Client: The target is Glutamine amidotransferase domain-containing protein: MLQIIDNGKGAEQIARLVRGQKVVVKPEKADMTSSAFILSDGDMKNQKHNEKIIKGTDKPLLAIGAASIFLVGAYGAKATKGKPEKQVRVKIDHPCSLTLDMKKMFVAFSNCDGVIDELPENFEVFASSKYPEIIGEVEKPFFGVHFNPEMGADGIKIIDNFVKFVEIWEKYHRGK

The starting minibinder is: MKGKLEEVNITINVNGKEFAVVIIFYDKEEKKYTVLLARKRGFLAIEIDEKEVKDKSIIDVIIEKLKKMLDNN

Predicted structure:
């Protein structure tokens, strides 16, 4: 069961884009037995609940917007105040599971107030604008996406690619 | 036209390290392959221009790129 953690923004839009079985829950009600997680954008007050989820699972995890800041925060990084643009031009610097069938340069929408500026060494950058836009944990199936793929434009493919990644990750890692 | 994705299960050994090729995706617009290889808990991605496979198999090209990545680290 894929679990969508509703941090306050975009959870219903994400749910409409996810094919297959899913549930939407509040961060304080997360089921840690879930096979995968999508952490939605939303309120920074949810930081501690999201970090508990991030630290408590080894399953595929996609952190969107504010949740991408929570993701790096679980590794000790601080968010930097930035002036995020509503529409960002994103360049794919290195290929990853999330960017299959995407153009090298694409436009995405972003609602998040902070930016990822300090990146823990546990993370790679796969796509960027002025700041990191798609990051991944080097040893865990965790991805951070600072823009909002659920808001449409070229970024919408990210959600479908993550769902495919979960399916393949489970096949490869079944039984550890 | 949409790109073509193939799920595979091909194990290769490069410099004493074992990698599992799990996805080969061909992008018709960019004329490129994106190849996903399994790591312990995640995936490594490699891009291959279709020109690189004119005279070589895609597996040979994957091995060459992995060798370069390992030598640079």

Consultant: All structures here, and all verdicts on binding, are computed rather than measured.

Client: Does E7R make this a better binder in the predictions?

Consultant: No, a worse one. It swaps a negative charge for a positive one on the binder's first strand. Neither this design nor the start docks reliably, so contacts can't explain the drop.

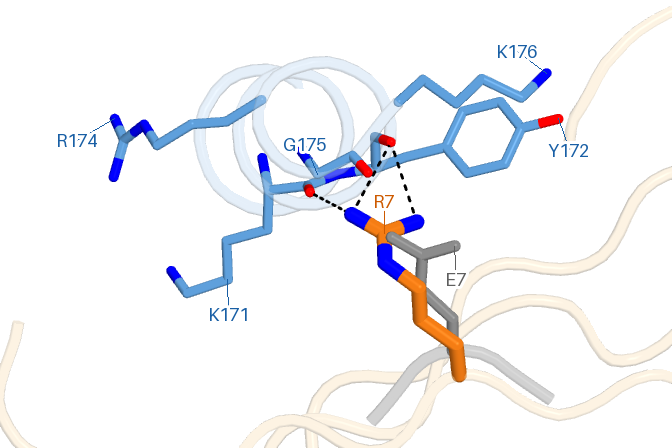
E7R near target K171, Y172 and K176, with the old side chain gray, the new one orange and target residues blue. Each close-up shows one of several predicted models, with close polar atoms joined by dashes; the text goes by what most predictions agree on, which may be fewer bonds.

Client: Is the predicted effect of L36F on affinity enhancing, neutral or detrimental?

Consultant: Detrimental. An aromatic ring replaces leucine on the binder's fourth strand, but there is still no settled binding mode to interpret.

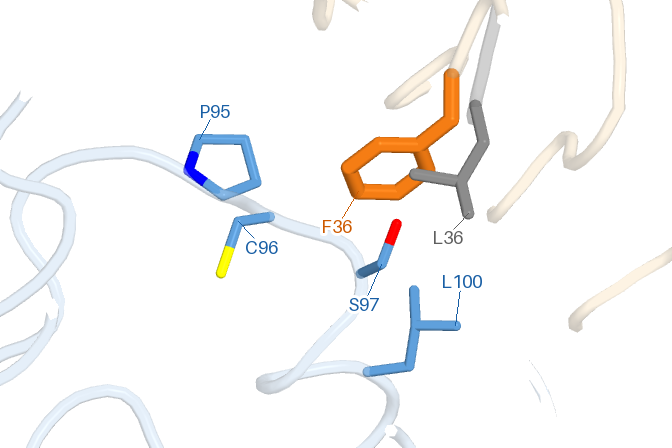
L36F with target P95, C96, S97 and L100.

Client: Should A45W be considered a downgrade from the start?

Consultant: Yes, a predicted downgrade. Trading a methyl group for a bulky indole on the fifth strand leaves the binder's placement uncertain. The start remains the best design so far.

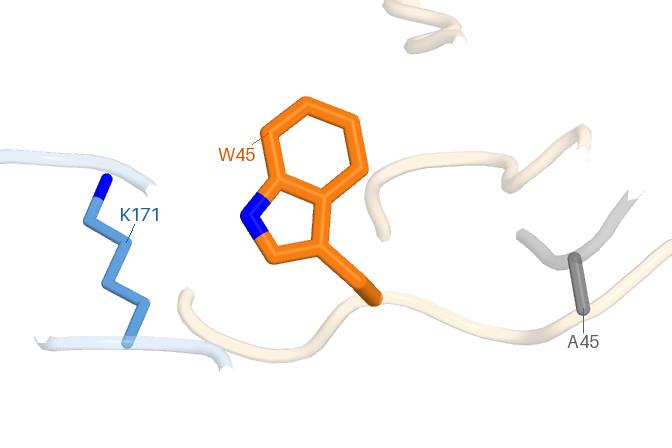
A45W with target K171.

Client: How would you categorise F43H: affinity-enhancing, reducing or neutral?

Consultant: Affinity-enhancing, as modelled. The binder now takes up a defined position. Its H43, on the fifth strand, hydrogen-bonds to the backbone of target E137 and K140 and rests against target F143 and F165. Histidine keeps a flat ring while adding nitrogens that phenylalanine lacks, which probably suits a site where backbone polar groups lie beside aromatic side chains. F43H is carried forward.

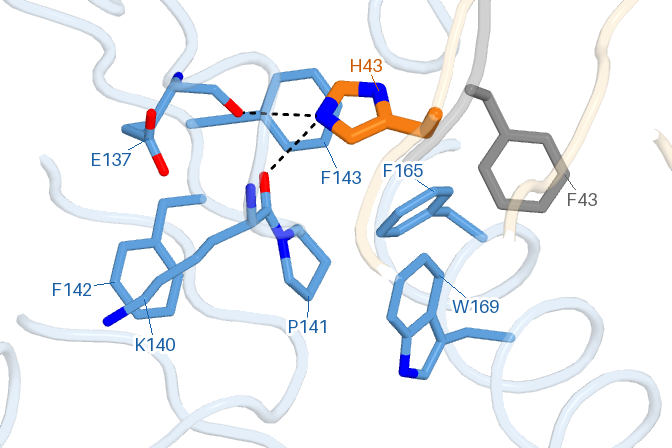
F43H with target E137, K140, F143 and F165.

Client: True or false: adding E47Y would boost affinity.

Consultant: False; predicted affinity falls sharply. Binder E47, on the fifth strand, lies against target P95, and with tyrosine the docking becomes uncertain. Either the lost charge or the added ring could be responsible.

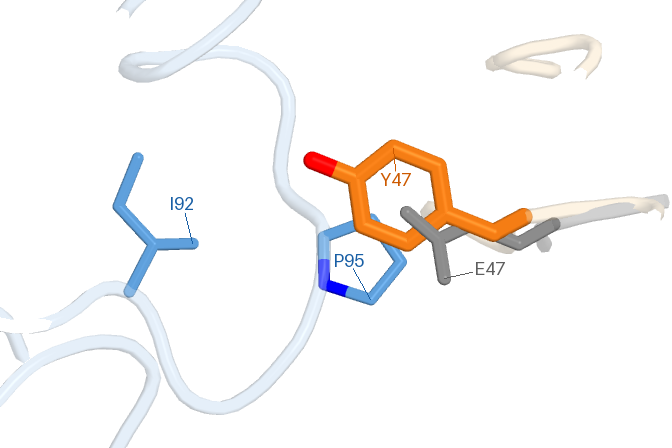
E47Y with target I92 and P95.

Client: Does G3N make it a better binder?

Consultant: No, it is predicted to be worse. G3 sits in a binder loop and only grazes target D101, yet asparagine leaves no dependable complex. The loop may need glycine's flexibility, but so faint a contact explains little.

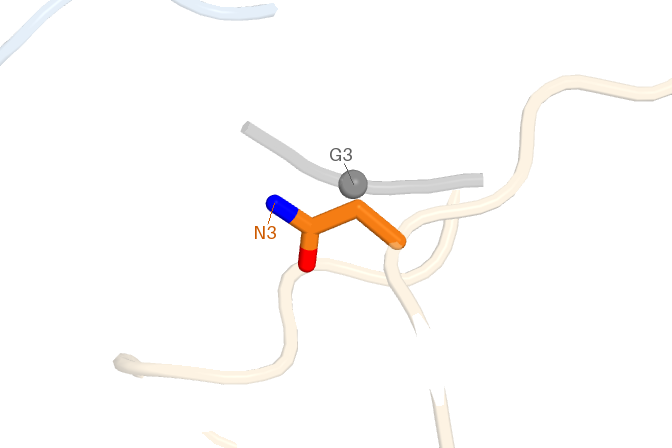
G3N, with no target residue near enough to draw.

Client: How would you classify the effect of A45V?

Consultant: Strongly detrimental in the prediction. The methyl of binder A45 sits against target P95, and valine unsettles the whole arrangement. Valine usually suits strands, so a lack of room seems likelier than a backbone problem.

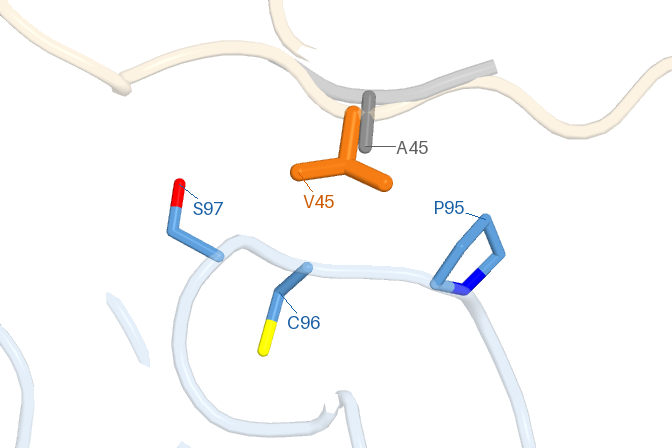
A45V with target P95, C96 and S97.

Client: Is A45R a downgrade from the best design so far?

Consultant: Yes, a large computed downgrade. A long, charged side chain replaces the methyl touching target P95, and the binder has no clear placement. That also fits a preference for something small here.

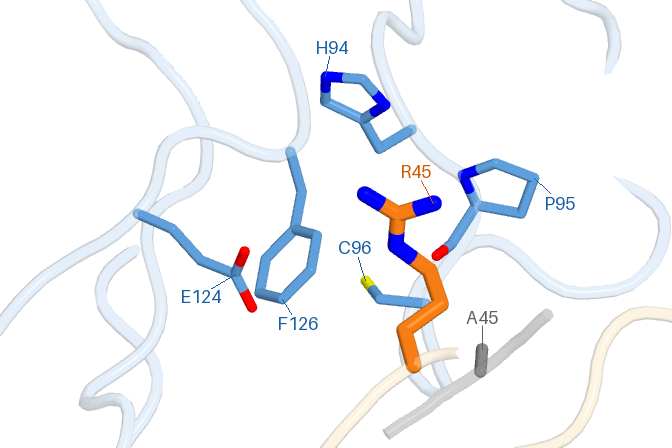
A45R with target H94, P95, C96, E124 and F126.

Client: Which category does A38F fall into?

Consultant: Affinity-enhancing, by a wide predicted margin. On the binder's fourth strand, A38 reaches only target Y172. Phenylalanine spreads across F165, I168, W169, Y172 and H173 on a target helix, and covering this largely aromatic surface plausibly drives the gain. Elsewhere, binder E7 now touches target I168, and binder R41 meets target D58 in a salt bridge. The best design so far becomes F43H+A38F.

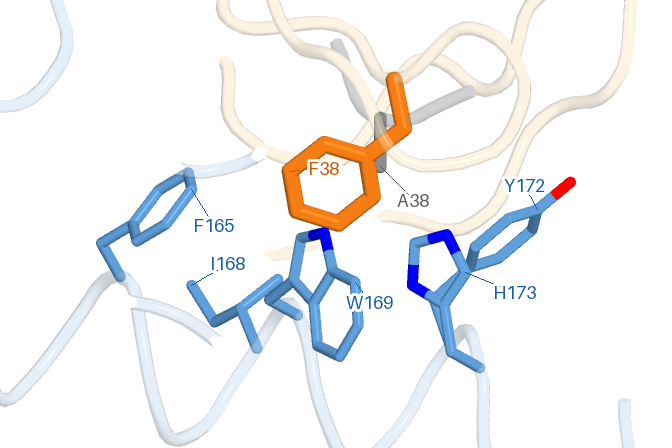
A38F with target F165, I168, W169, Y172 and H173.

Client: True or false: E47P would raise affinity.

Consultant: False; modelled affinity drops steeply. With the glutamate beside target P95 replaced, the binder no longer docks convincingly. Proline lacks a backbone amide hydrogen and restricts the chain, so it may distort the fifth strand.

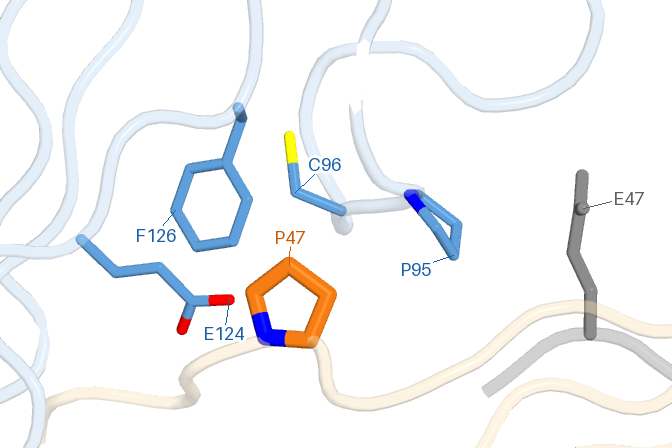
E47P with target P95, C96, E124 and F126.

Client: Does R41K improve the binder?

Consultant: No, it is expected to bind far worse. From a binder loop, R41 forms a salt bridge with target D58 and hydrogen-bonds to its backbone. It also leans on target W169 and bonds to it through its own backbone, though it sits near the like-charged target K59. Lysine keeps the charge but gives no reliable complex, so positive charge alone seems insufficient.

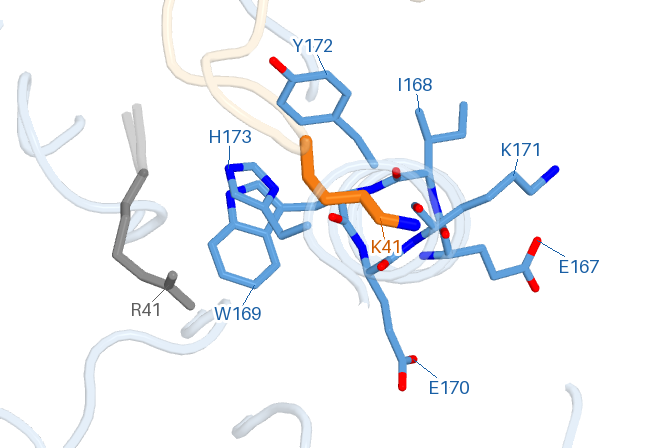
R41K with target I168, W169, Y172 and H173.

Client: Is A45K enhancing, neutral or detrimental?

Consultant: Heavily detrimental, as computed. Alanine's contact with target P95 gives way to an uncertain placement. Lysine is flexible, but like the other larger residues tried here, it apparently can't be accommodated.

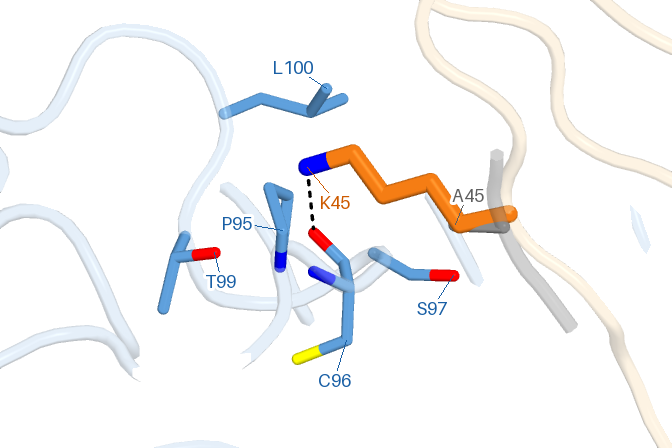
A45K with target P95, C96, S97 and L100.

Client: Should F38N count as a downgrade?

Consultant: Yes, a major one in the prediction. The binder loses the ring that covers the target helix from F165 to H173, and its defined position goes too. Small, polar asparagine is a poor substitute, supporting the idea that nonpolar packing matters here.

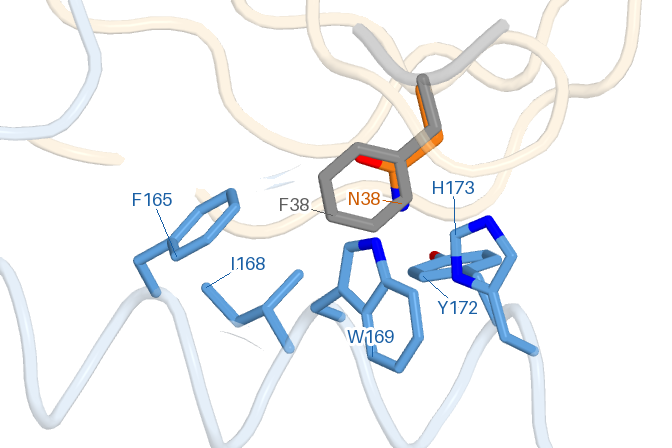
F38N with target F165, I168, W169, Y172 and H173.

Client: How would you categorise E7Q?

Consultant: Affinity-reducing, with a large predicted loss. Binder E7 forms salt bridges with target K164 and K171 while lying against target I168. Glutamine has almost the same shape but no charge, and the docking becomes unreliable, which points to the salt bridges as important.

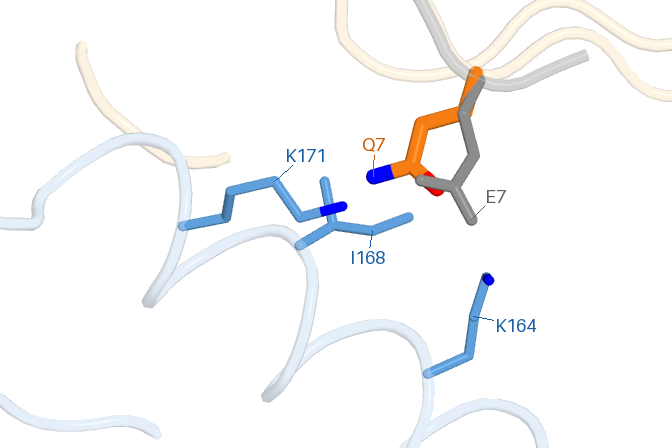
E7Q with target K164, I168 and K171.

Client: True or false: T11P would strengthen binding.

Consultant: False; computed affinity goes down a long way. T11, on the binder's second strand, has no lasting contact with the target, yet proline leaves the complex unresolved. Contacts don't explain this; disruption of the binder's own sheet might.

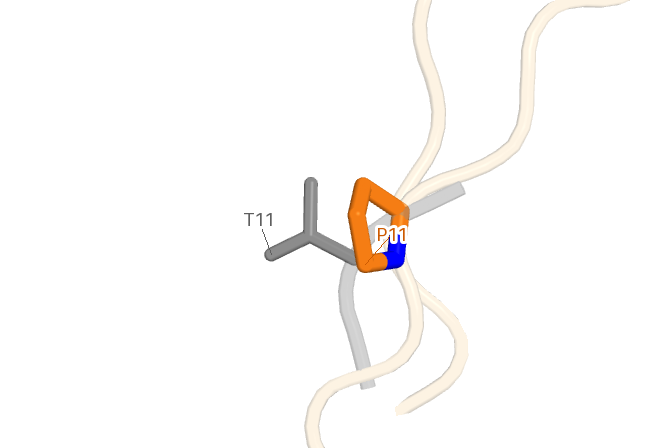
T11P, with no target residue near enough to draw.

Client: Does E47M make a better binder?

Consultant: No, a much worse one by prediction. Methionine has similar reach and might seem suited to target P95, but no clear binding mode survives. Tyrosine, proline and methionine all remove the carboxylate, so it may matter in a way that contact doesn't reveal.

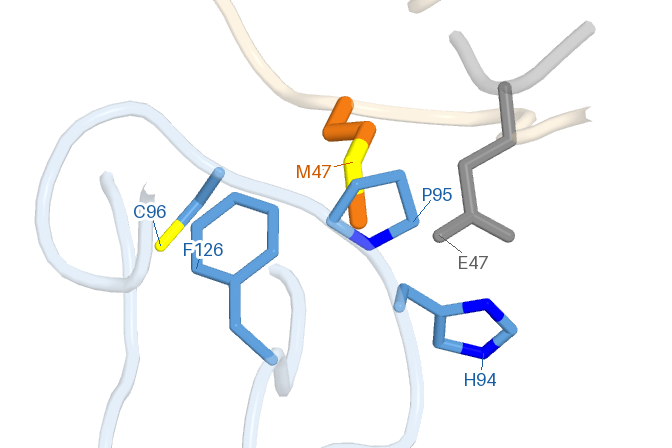
E47M with target H94, P95, C96 and F126.

Client: How would you classify R41N?

Consultant: Enhancing, as modelled. Binder N41 gives up arginine's salt bridge with target D58 and no longer puts a positive charge near target K59. It still rests on target W169, and now hydrogen-bonds to target H173 and pairs backbone to backbone with target K140. Binder A45 also gains contact with target C96. Given lysine's result, the benefit may come from a short, neutral side chain letting the loop settle differently. R41N joins the best design so far.

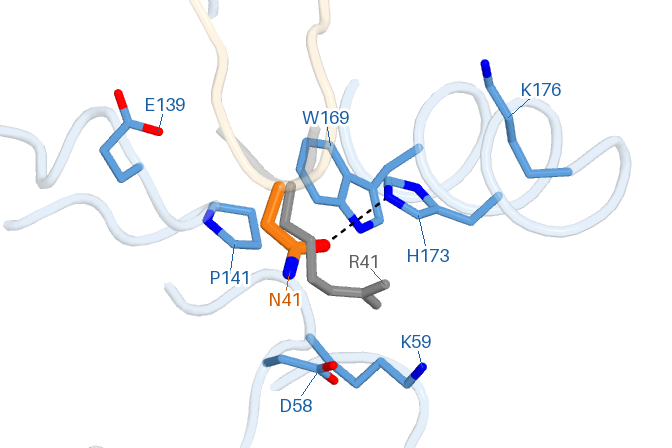
R41N with target D58, K59, W169 and H173.

Client: Is N13T a downgrade from that design?

Consultant: No, essentially a lateral move in the prediction. Neither asparagine nor threonine at this position on the binder's second strand keeps in contact with the target. The mutation isn't carried forward.

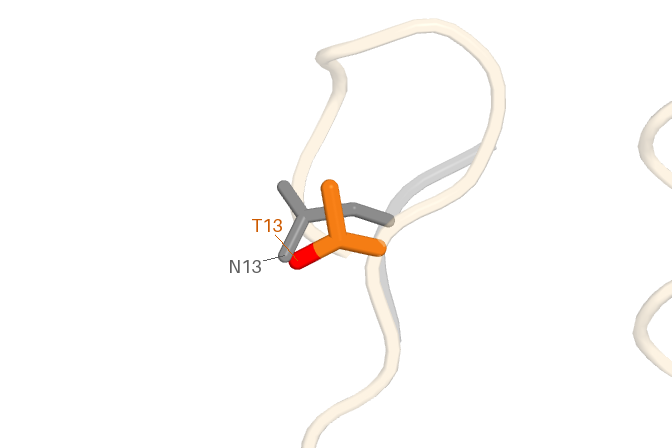
N13T, with no target residue near enough to draw.

Client: Which design is best overall?

Consultant: F43H+A38F+R41N, which has a confidently modelled interface and is predicted to bind far better than the start: MKGKLEEVNITINVNGKEFAVVIIFYDKEEKKYTVLLFRKNGHLAIEIDEKEVKDKSIIDVIIEKLKKMLDNN

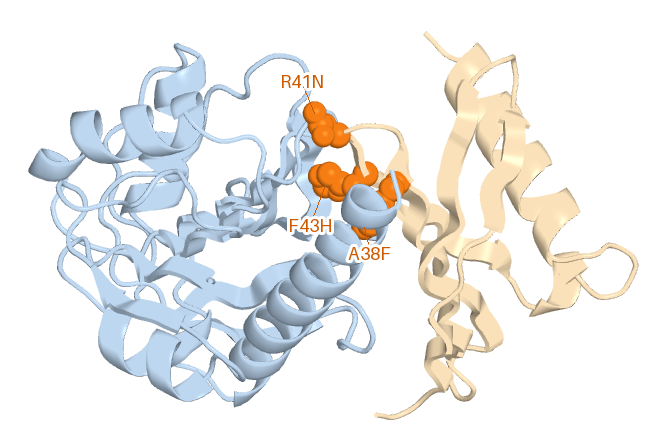
The whole final complex, with the target pale blue, the binder pale orange and side chains that differ from the start as orange spheres.

Client: So what does this target want from a binder?

Consultant: The predictions favor an aromatic ring at binder position 38, covering target F165, I168, W169 and Y172, and a negative charge at position 7, pairing with target K164 and K171. They favor histidine at 43, which combines packing against target F143 and F165 with hydrogen bonds to the backbone of target E137 and K140. At 41 they prefer asparagine, which engages target K140, W169 and H173. Beside target P95, they favor keeping the binder's small A45 and its E47.

Other modelled contacts include binder L36 against target S97, binder I23 against target L100 and I168, and a salt bridge from binder E18 to target K176, though their contributions to this interface are untested.

The predictions argue against enlarging binder position 45, removing the acids at 7 or 47, putting asparagine at 3 or 38 or lysine at 41, and introducing proline into the strands, even where they don't touch the target.